A tryptophan, flanked by leucines and a proline, marks the site where a 65-residue minibinder with two helices meets its target, a DNA binding protein from Halobacteria. However plausible they look, all structures and binding effects here are computed, not measured.

Target sequence: MYEATFEITDDGGYTLATEETAASLELWCNDHCDLLHIRGPDAEAVVDRVEHLVGVRERLDRPEEVLLITDDCLRRHDTNAIEAYLVRNDCLLLPPLRYERGAKVCRVLALDSGSLTDLYRELVADGTFVDVLSKRHVNVVSEDAPLSPSSLLPDLSPRQYDVLQLAVEDGYYEIPRGTTTEAIADRLGVSRRTAEEHLRRAENKLIDAVFEHLRGRGRGQSQ

Starting binder: RRRRRRRFRRREARLALRAVRFFVRALAASGGKFSKARLRRLQSVINQLYFPRFLSIFRALRRRQ

In silico complex, binder last:
């Protein structure tokens, strides 16, 4: 598995809004809207661009930063969305997507380095300026040195994984929810109670792992 | 305090990245091929892992106003 960071200079999305400013923007998409974190002195100019492109649903002003929830996802309004290039080239985006100084900076994950090369070639062929800031091989086995469950995500059972996968795919975790546990159960050929139990156990394992991480950070800070 | 918040964010990002790498490996090892549909679904899973935490922070900050 390979991870790379690309700096892309184009005229899509918020690239131009950050070209002449000291502001930066980080974007997280949930497939319905974006959460934006804008930092720097020229944030209002960036906010105006966000309002124009996608609309602003919610705004929270803080010293030297602005947080936004948008009306829609940028990728539906950007004809040169990086997400389309990533999918064509068997790559994944690691959030957030960053905009700063007239460039977009994206972290990319791929199973093989050929996918990253193909991504780079397609971007260049389409006339974008692309800089590869970093590229590294990620050994999933050695990083997951699966000798300590507390340092890794919990091991889900095959059934817990299957239920969770359908829940995510069918929008169970969306707001509002796109499916029900009954619908998930029907697709798996199990009872609703069985699907609910598997989903609750998967959620419990994931939440416990995240919360243990958060507690470990508190204790680690005091040591 | 600024240093603690930045270190907290880095450790959380590492755990999320480990989660993503583990799910990608598990899907590949299950004999599943990466169709375009499967890749889009995996991207949606990654987005869901990162998004809810930041939304929770946003709501917490709003309540303090």
């Amino acid at each position: 598995m390979y991870e790379a960071t690309f700096e892309i200079t184009d005229d899509g999305g918020y690239t131009l809004a950050t070209e002449e400013t000291a502001a930066s923007l980080e974007l997280w998409c949930n497939d319905h809207c974006d959460l934006l974190h804008i930092r720097g002195p020229d944030a209002e100019a960036v906010v105006d661009r966000v309002e124009h492109l996608v609309g602003v649903r919610e705004r929270l002003d803080r010293p030297e930063e602005v947080l936004l929830i948008t009306d829609d996802c940028l990728r539906r309004h950007d004809t040169n969305a990086i997400e389309a290039y990533l999918v064509r080239n068997d790559c994944l985006l690691l959030p957030p997507l960053r905009y700063e100084r007239g460039a977009k900076v994206c972290r990319v994950l791929a199973l093989d380095s050929g996918s990253l090369t193909d991504l780079y070639r397609e971007l260049v062929a389409d006339g974008t300026f692309v800089d590869v800031l970093s590229k590294r091989h990620v050994n999933v086995v050695s990083e997951d040195a699966p000798l300590s469950p507390s340092s890794l995500l919990p091991d889900l059972s095959p059934r817990q994984y299957d239920v969770l996968q359908l829940a995510v795919e069918d929008g169970y975790y969306e707001i509002p929810r796109g499916t029900t546990t009954e619908a998930i159960a029907d697709r798996l050929g199990v009872s609703r109670r069985t699907a609910e139990e598997h989903l609750r156990r998967a959620e419990n394992k994931l939440i416990d792992a995240v919360f243990e991480h958060l507690r470990g950070r508190g204790r680690g800070q005091s040591q | 305090r600024r240093r603690r918040r930045r270190r907290f964010r880095r450790r959380e990002a590492r755990l999320a990245l480990r989660a993503v790498r583990f799910f990608v490996r598990a899907l590949a090892a299950s004999g599943g091929k990466f169709s375009k549909a499967r890749l889009r679904r995996l991207q949606s899973v990654i987005n869901q892992l990162y998004f809810p935490r930041f939304l929770s922070i946003f709501r917490a900050l709003r309540r303090r106003q």

Each mutant is made from, and compared with, the baseline, the best design so far. Mutated residues are the binder's, and the residues they touch are the target's.

## Mutant 1

On helix 2, Arg41 grazes Val168 and Glu169, while Gln48 hydrogen-bonds to the Asn30 backbone. What happens to binding with R41L and Q48F?

Predicted binding goes down. No reliable pose emerges. Phenylalanine cannot make glutamine's hydrogen bond, which may matter, but either mutation could be responsible.

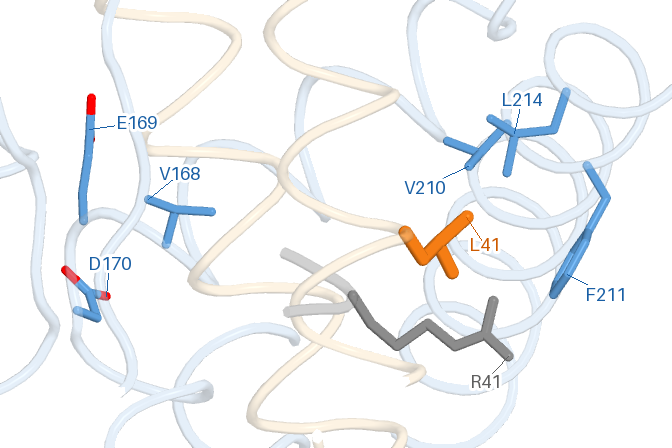
R41L near target Val168 and Glu169, with the old side chain gray, the new one orange and target residues blue. Each close-up shows one of several predicted models, with close polar atoms joined by dashes; a bond that most other predictions lack is treated as absent in the text.

## Mutant 2

Lys36, on helix 2, rests against Val87. What verdict would you give K36R?

Neutral; predicted binding is about flat, so the baseline stays. Arg36 reaches Arg88 as well as Val87, but the pose shifts and binder Leu15 leaves target His213. Either long, positive side chain seems to serve.

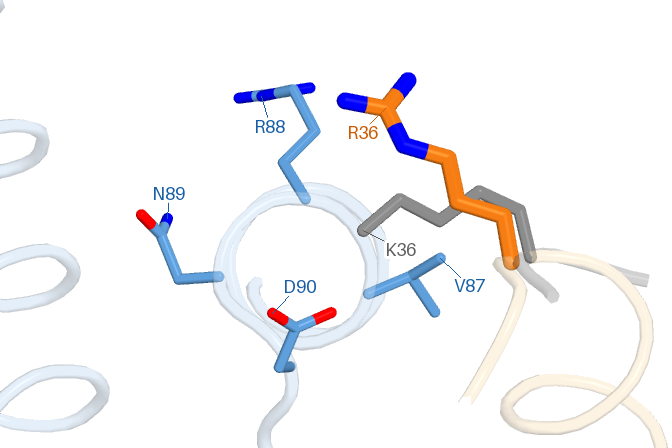
K36R beside target Val87 and Arg88.

## Mutant 3

Arg4, on helix 1, has no steady partner; Leu39, on helix 2, nestles against Val87, Asp90 and Leu92. Does the binder attach better after R4K and L39F?

No, it is predicted to attach less well. Lys4 also lacks a partner, and Phe39 trades Val87 for Cys91. The binder shifts, losing the hydrogen bonds from its Ser44 and Gln48, perhaps because the ring is too bulky.

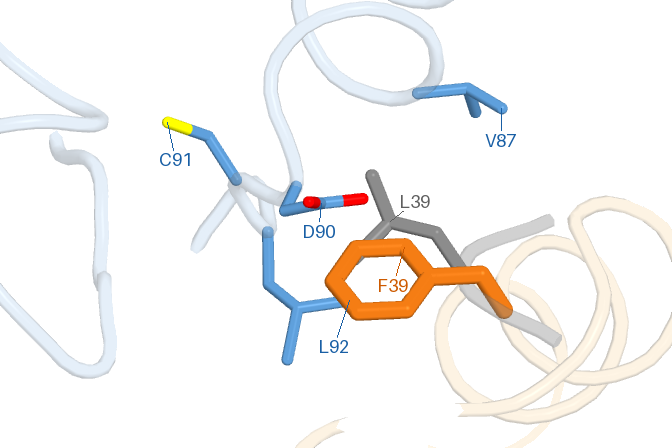
L39F near target Val87, Asp90, Cys91 and Leu92, with the old binder laid onto the new pose.

## Mutant 4

On helix 2, Asn47 hydrogen-bonds to Asp31, and Tyr50 lies against Trp28 and Pro95. Is the N47D, Y50G mutant worse at binding than the baseline?

Yes, far worse in the prediction, with no dependable pose. Aspartate would put like charges together at Asp31, while glycine removes the ring and tends to destabilize helices. Both could hurt.

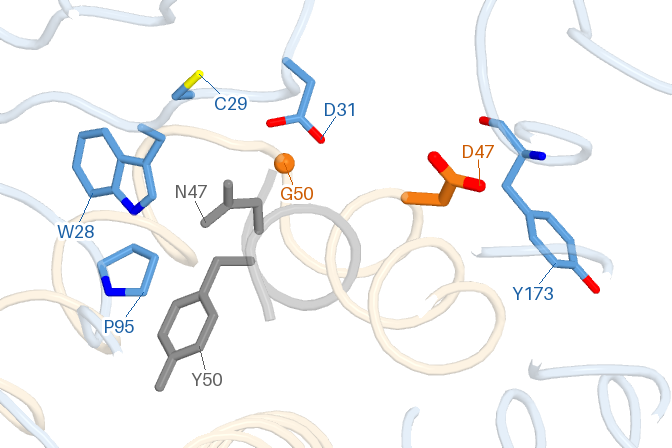
N47D and Y50G near target Trp28, Asp31 and Pro95, laid onto the earlier pose.

## Mutant 5

Arg11, on helix 1, leans on Arg217, and Tyr50 spans Trp28 and Pro95. Could R11L with Y50G boost affinity?

No, predicted affinity falls steeply, and the pose is again uncertain. Y50G is shared with mutant 4, casting suspicion on the missing ring.

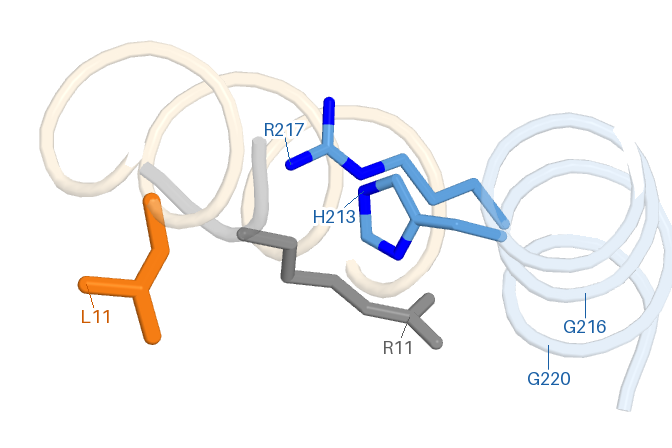
R11L near target His213 and Arg217, laid onto the earlier pose.

## Mutant 6

Val20, on helix 1, brushes Leu94 and Leu109; Phe51, on helix 2, covers Trp28, Cys29, Asn30 and Leu35. Might the V20M, F51H mutant bind more poorly?

Yes, poorer binding is expected. The binder has no trustworthy placement. Smaller, more polar histidine may suit this largely hydrophobic patch badly, though Met20 could contribute.

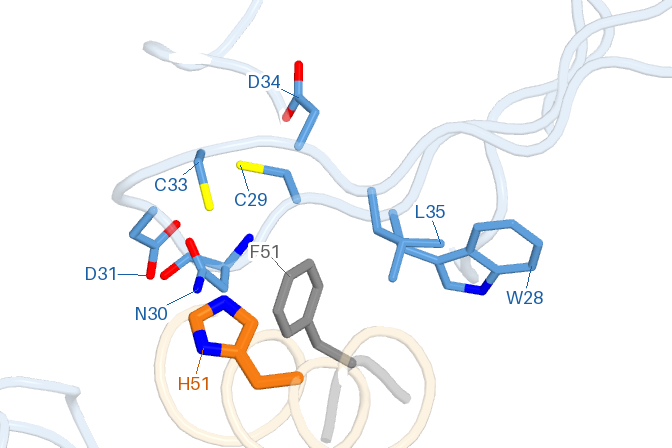
F51H near target Trp28, Cys29, Asn30 and Leu35, laid onto the earlier pose.

## Mutant 7

Ala19, on helix 1, makes no lasting contact; Phe34, in the connecting loop, touches Leu111. What happens to binding with A19I and F34M?

It is predicted to stay put, and neither mutation is kept. Ile19 picks up Leu153, while Met34 only skims Asp90 and Leu111. A small gain may offset a small loss.

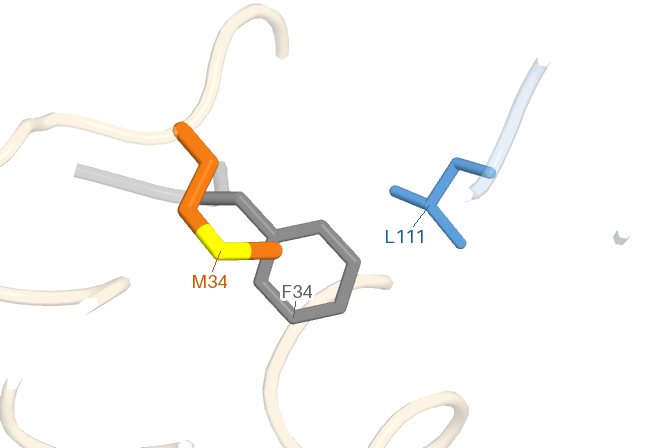
F34M beside target Leu111.

## Mutant 8

Arg11 meets Arg217, and Ile46, on helix 2, sits against Leu92 and Pro95. What verdict would you give R11E with I46V?

Favourable; predicted binding goes up, and this becomes the baseline. The binder adopts a different pose, with Glu11 lacking a steady partner and Val46 keeping Pro95. Less positive charge or a smaller side chain may allow better seating; their effects cannot be separated.

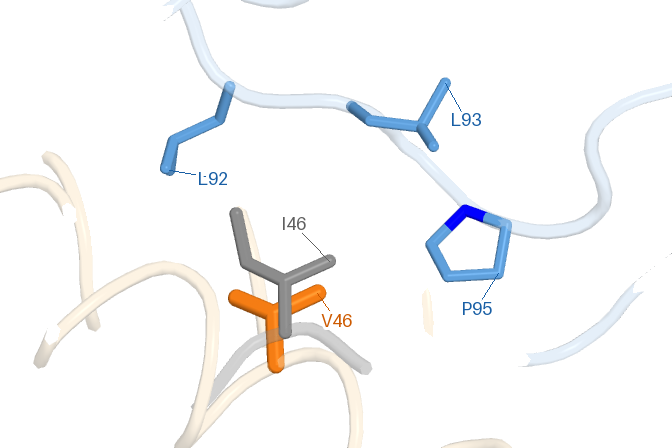
I46V near target Leu92, Leu93 and Pro95, with the old binder laid onto the new pose.

## Mutant 9

Along helix 2, Tyr50 contacts Trp28 and Pro95, Phe54 contacts Trp28, and Arg62 grazes the target's own Arg62. Does the binder attach better after Y50N, F54M and R62K?

No, it is predicted to attach much less well. In a shifted pose, Asn50 retains only Pro95, Met54 adds Leu35, and Lys62 touches Leu60 and forms a salt bridge with Glu58. These gains apparently cannot replace the aromatic rings around Trp28.

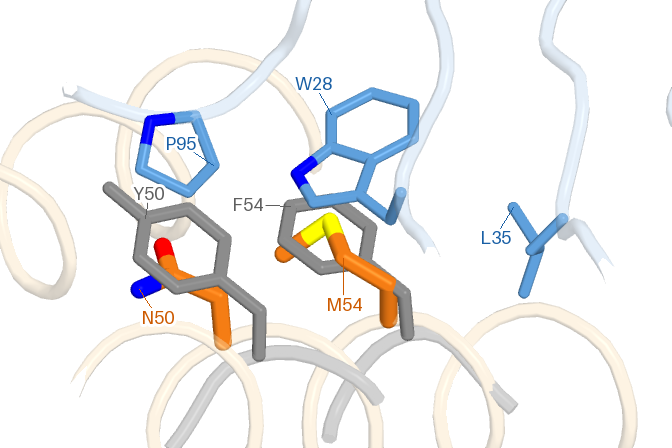
Y50N and F54M near target Trp28, Leu35 and Pro95, with the old binder laid onto the new pose.

## Mutant 10

Arg10, on helix 1, has no regular partner, whereas Tyr50 has Trp28 and Pro95. Is the R10D, Y50V mutant worse at binding than the baseline?

Yes, it is computed to be far worse. Asp10 stays unengaged, Val50 keeps only Trp28, and a shift costs binder Val20 and Phe23 some packing. Hydrophobicity alone seems insufficient at position 50, where tyrosine's size may be needed to span both partners.

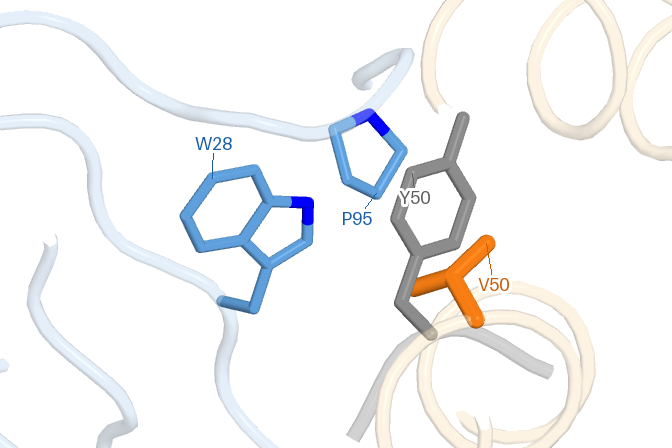
Y50V near target Trp28 and Pro95, with the old binder laid onto the new pose.

## Mutant 11

On helix 1, Glu12 forms a salt bridge with Arg107, and Leu17 now has no steady contact. Asn47 touches Cys29 and hydrogen-bonds to Asp31. Could E12R, L17R and N47D boost affinity?

No, they are predicted to reduce it sharply, leaving no convincing pose. Arg12 would face Arg107 and Asp47 would face Asp31, so charge repulsion is a plausible cause.

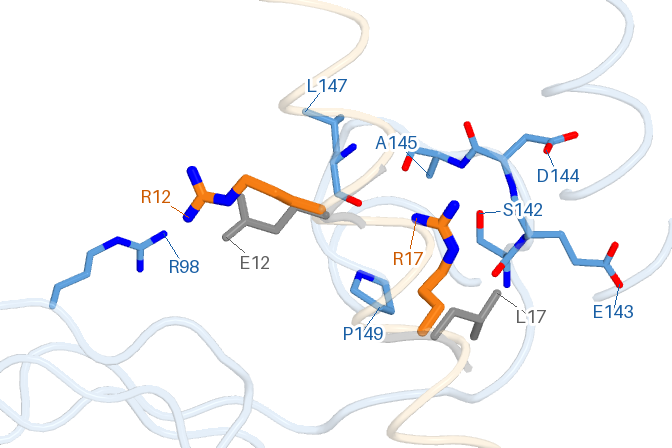
E12R and L17R near target Arg98, Glu143 and Asp144, laid onto the earlier pose.

## Mutant 12

In the loop, Phe34 now only brushes Asp90. Might the F34L mutant bind more poorly?

No; it is expected to bind better and becomes the baseline. Leu34 likewise just brushes Asp90, while target Leu92 swaps binder Leu39 for Val46. This lone mutation earns the credit, but the contacts do not explain why.

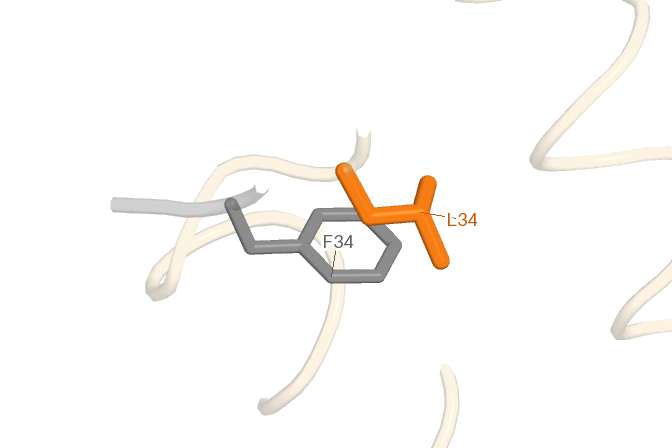
F34L, with no target residue close enough to draw.

## Mutant 13

On helix 1, Arg4 now forms a salt bridge with Glu65, and Leu27 rests on Leu111. What happens to binding with R4V and L27A?

Predicted binding goes up, and both mutations carry forward. Val4 has no steady partner, and binder Asn47 loses target Cys29. Ala27 still touches Leu111, now joined by binder Phe23, so the smaller side chain may make room for that ring.

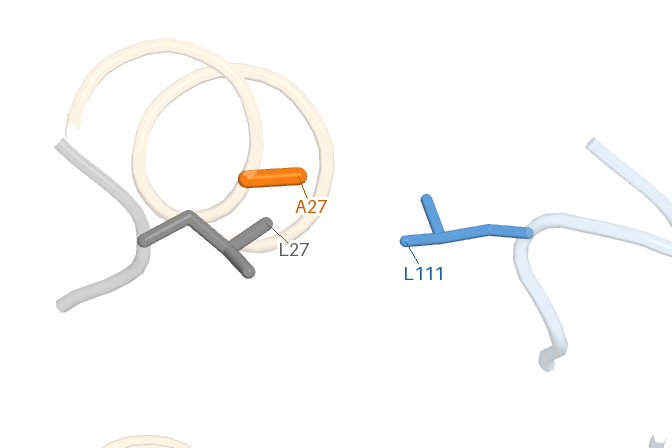
L27A beside target Leu111.

## Mutant 14

Arg2, near the binder's start, and Leu17 and Arg25, on helix 1, all lack steady contacts. What verdict would you give R2S, L17R and R25F?

Favourable; predicted binding rises, giving a new baseline. Ser2 grazes Glu65, while Arg17 and Phe25 remain unengaged. As the pose shifts, binder Val4 meets target Arg62 and Glu65, and binder Glu12 pairs with Arg107. The benefit looks indirect, and suggests that L17R was not mutant 11's main problem.

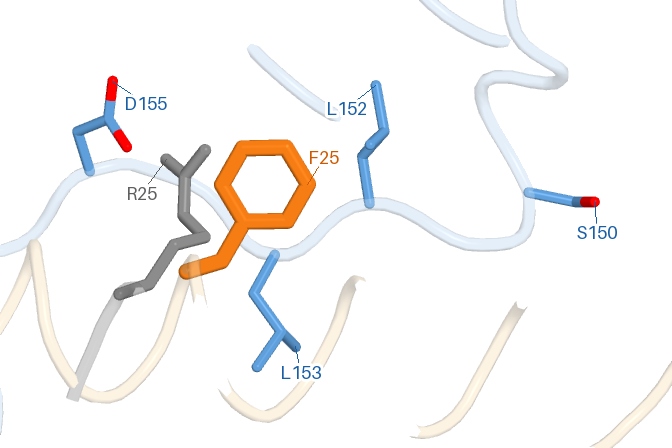
R25F near target Ser150, Leu152 and Leu153.

## Mutant 15

Ala16, on helix 1, touches Leu94. On helix 2, Leu39 contacts Val87, Asp90 and Cys91, and Phe58 lies among His37, Leu60, Arg62, Glu65, Val66 and Leu67. Does the binder attach better after A16I, L39H and F58M?

No, predicted binding is far weaker, and the pose shifts. Ile16 keeps Leu94, and His39 stays by Val87 and Asp90 while hydrogen-bonding to the Cys91 backbone. Met58 retains only Leu67, making the lost ring the likeliest culprit, though it is not tested alone.

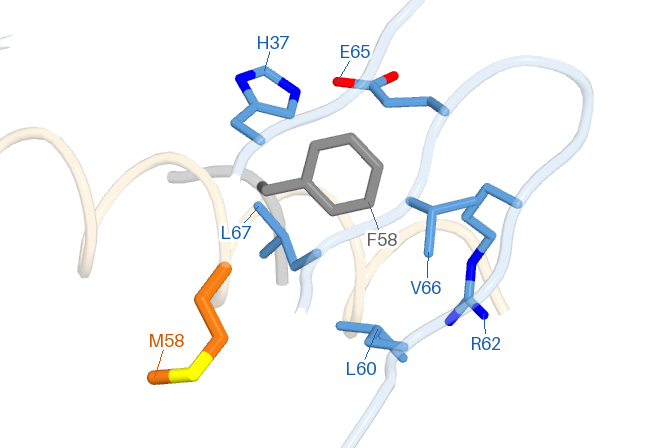
F58M among target His37, Leu60, Arg62, Glu65, Val66 and Leu67.

## What this target wants

The best design is mutant 14, carrying R2S, R4V, R11E, L17R, R25F, L27A, F34L and I46V. It is predicted to bind far better than the start, with a confidently modelled interface.

Final binder: RSRVRRRFRREEARLARRAVRFFVFAAAASGGKLSKARLRRLQSVVNQLYFPRFLSIFRALRRRQ

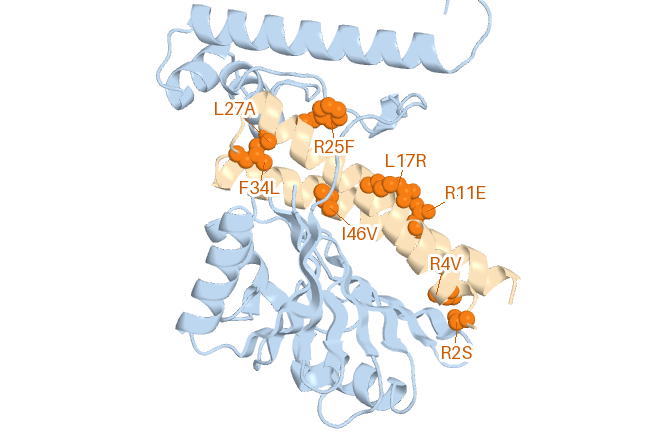
The final complex, with the target pale blue, the binder pale orange and side chains that differ from the start as orange spheres.

The predictions favor aromatic side chains along binder helix 2: Tyr50 across target Trp28 and Pro95, Phe51 and Phe54 around Trp28, and Phe58 by Leu60 and Leu67. They favor leucine at binder position 39, against target Val87. Neutral polar groups appear to suit the neighbouring loops, where binder Ser44 and Asn47 hydrogen-bond to target Asp31, and Gln43 and Gln48 to the target backbone.

On helix 1, hydrophobic Val20 and Phe23 cover target Met1 and Leu109, while acidic Glu12 pairs with target Arg98 and Arg107. Smaller side chains at binder positions 27, 34 and 46 accompany predicted gains, although only F34L is isolated.

The changes to avoid, all inferred from combined mutations, are stripping the aromatic rings, putting a ring at binder position 39, and placing like charges opposite target Asp31 or Arg107.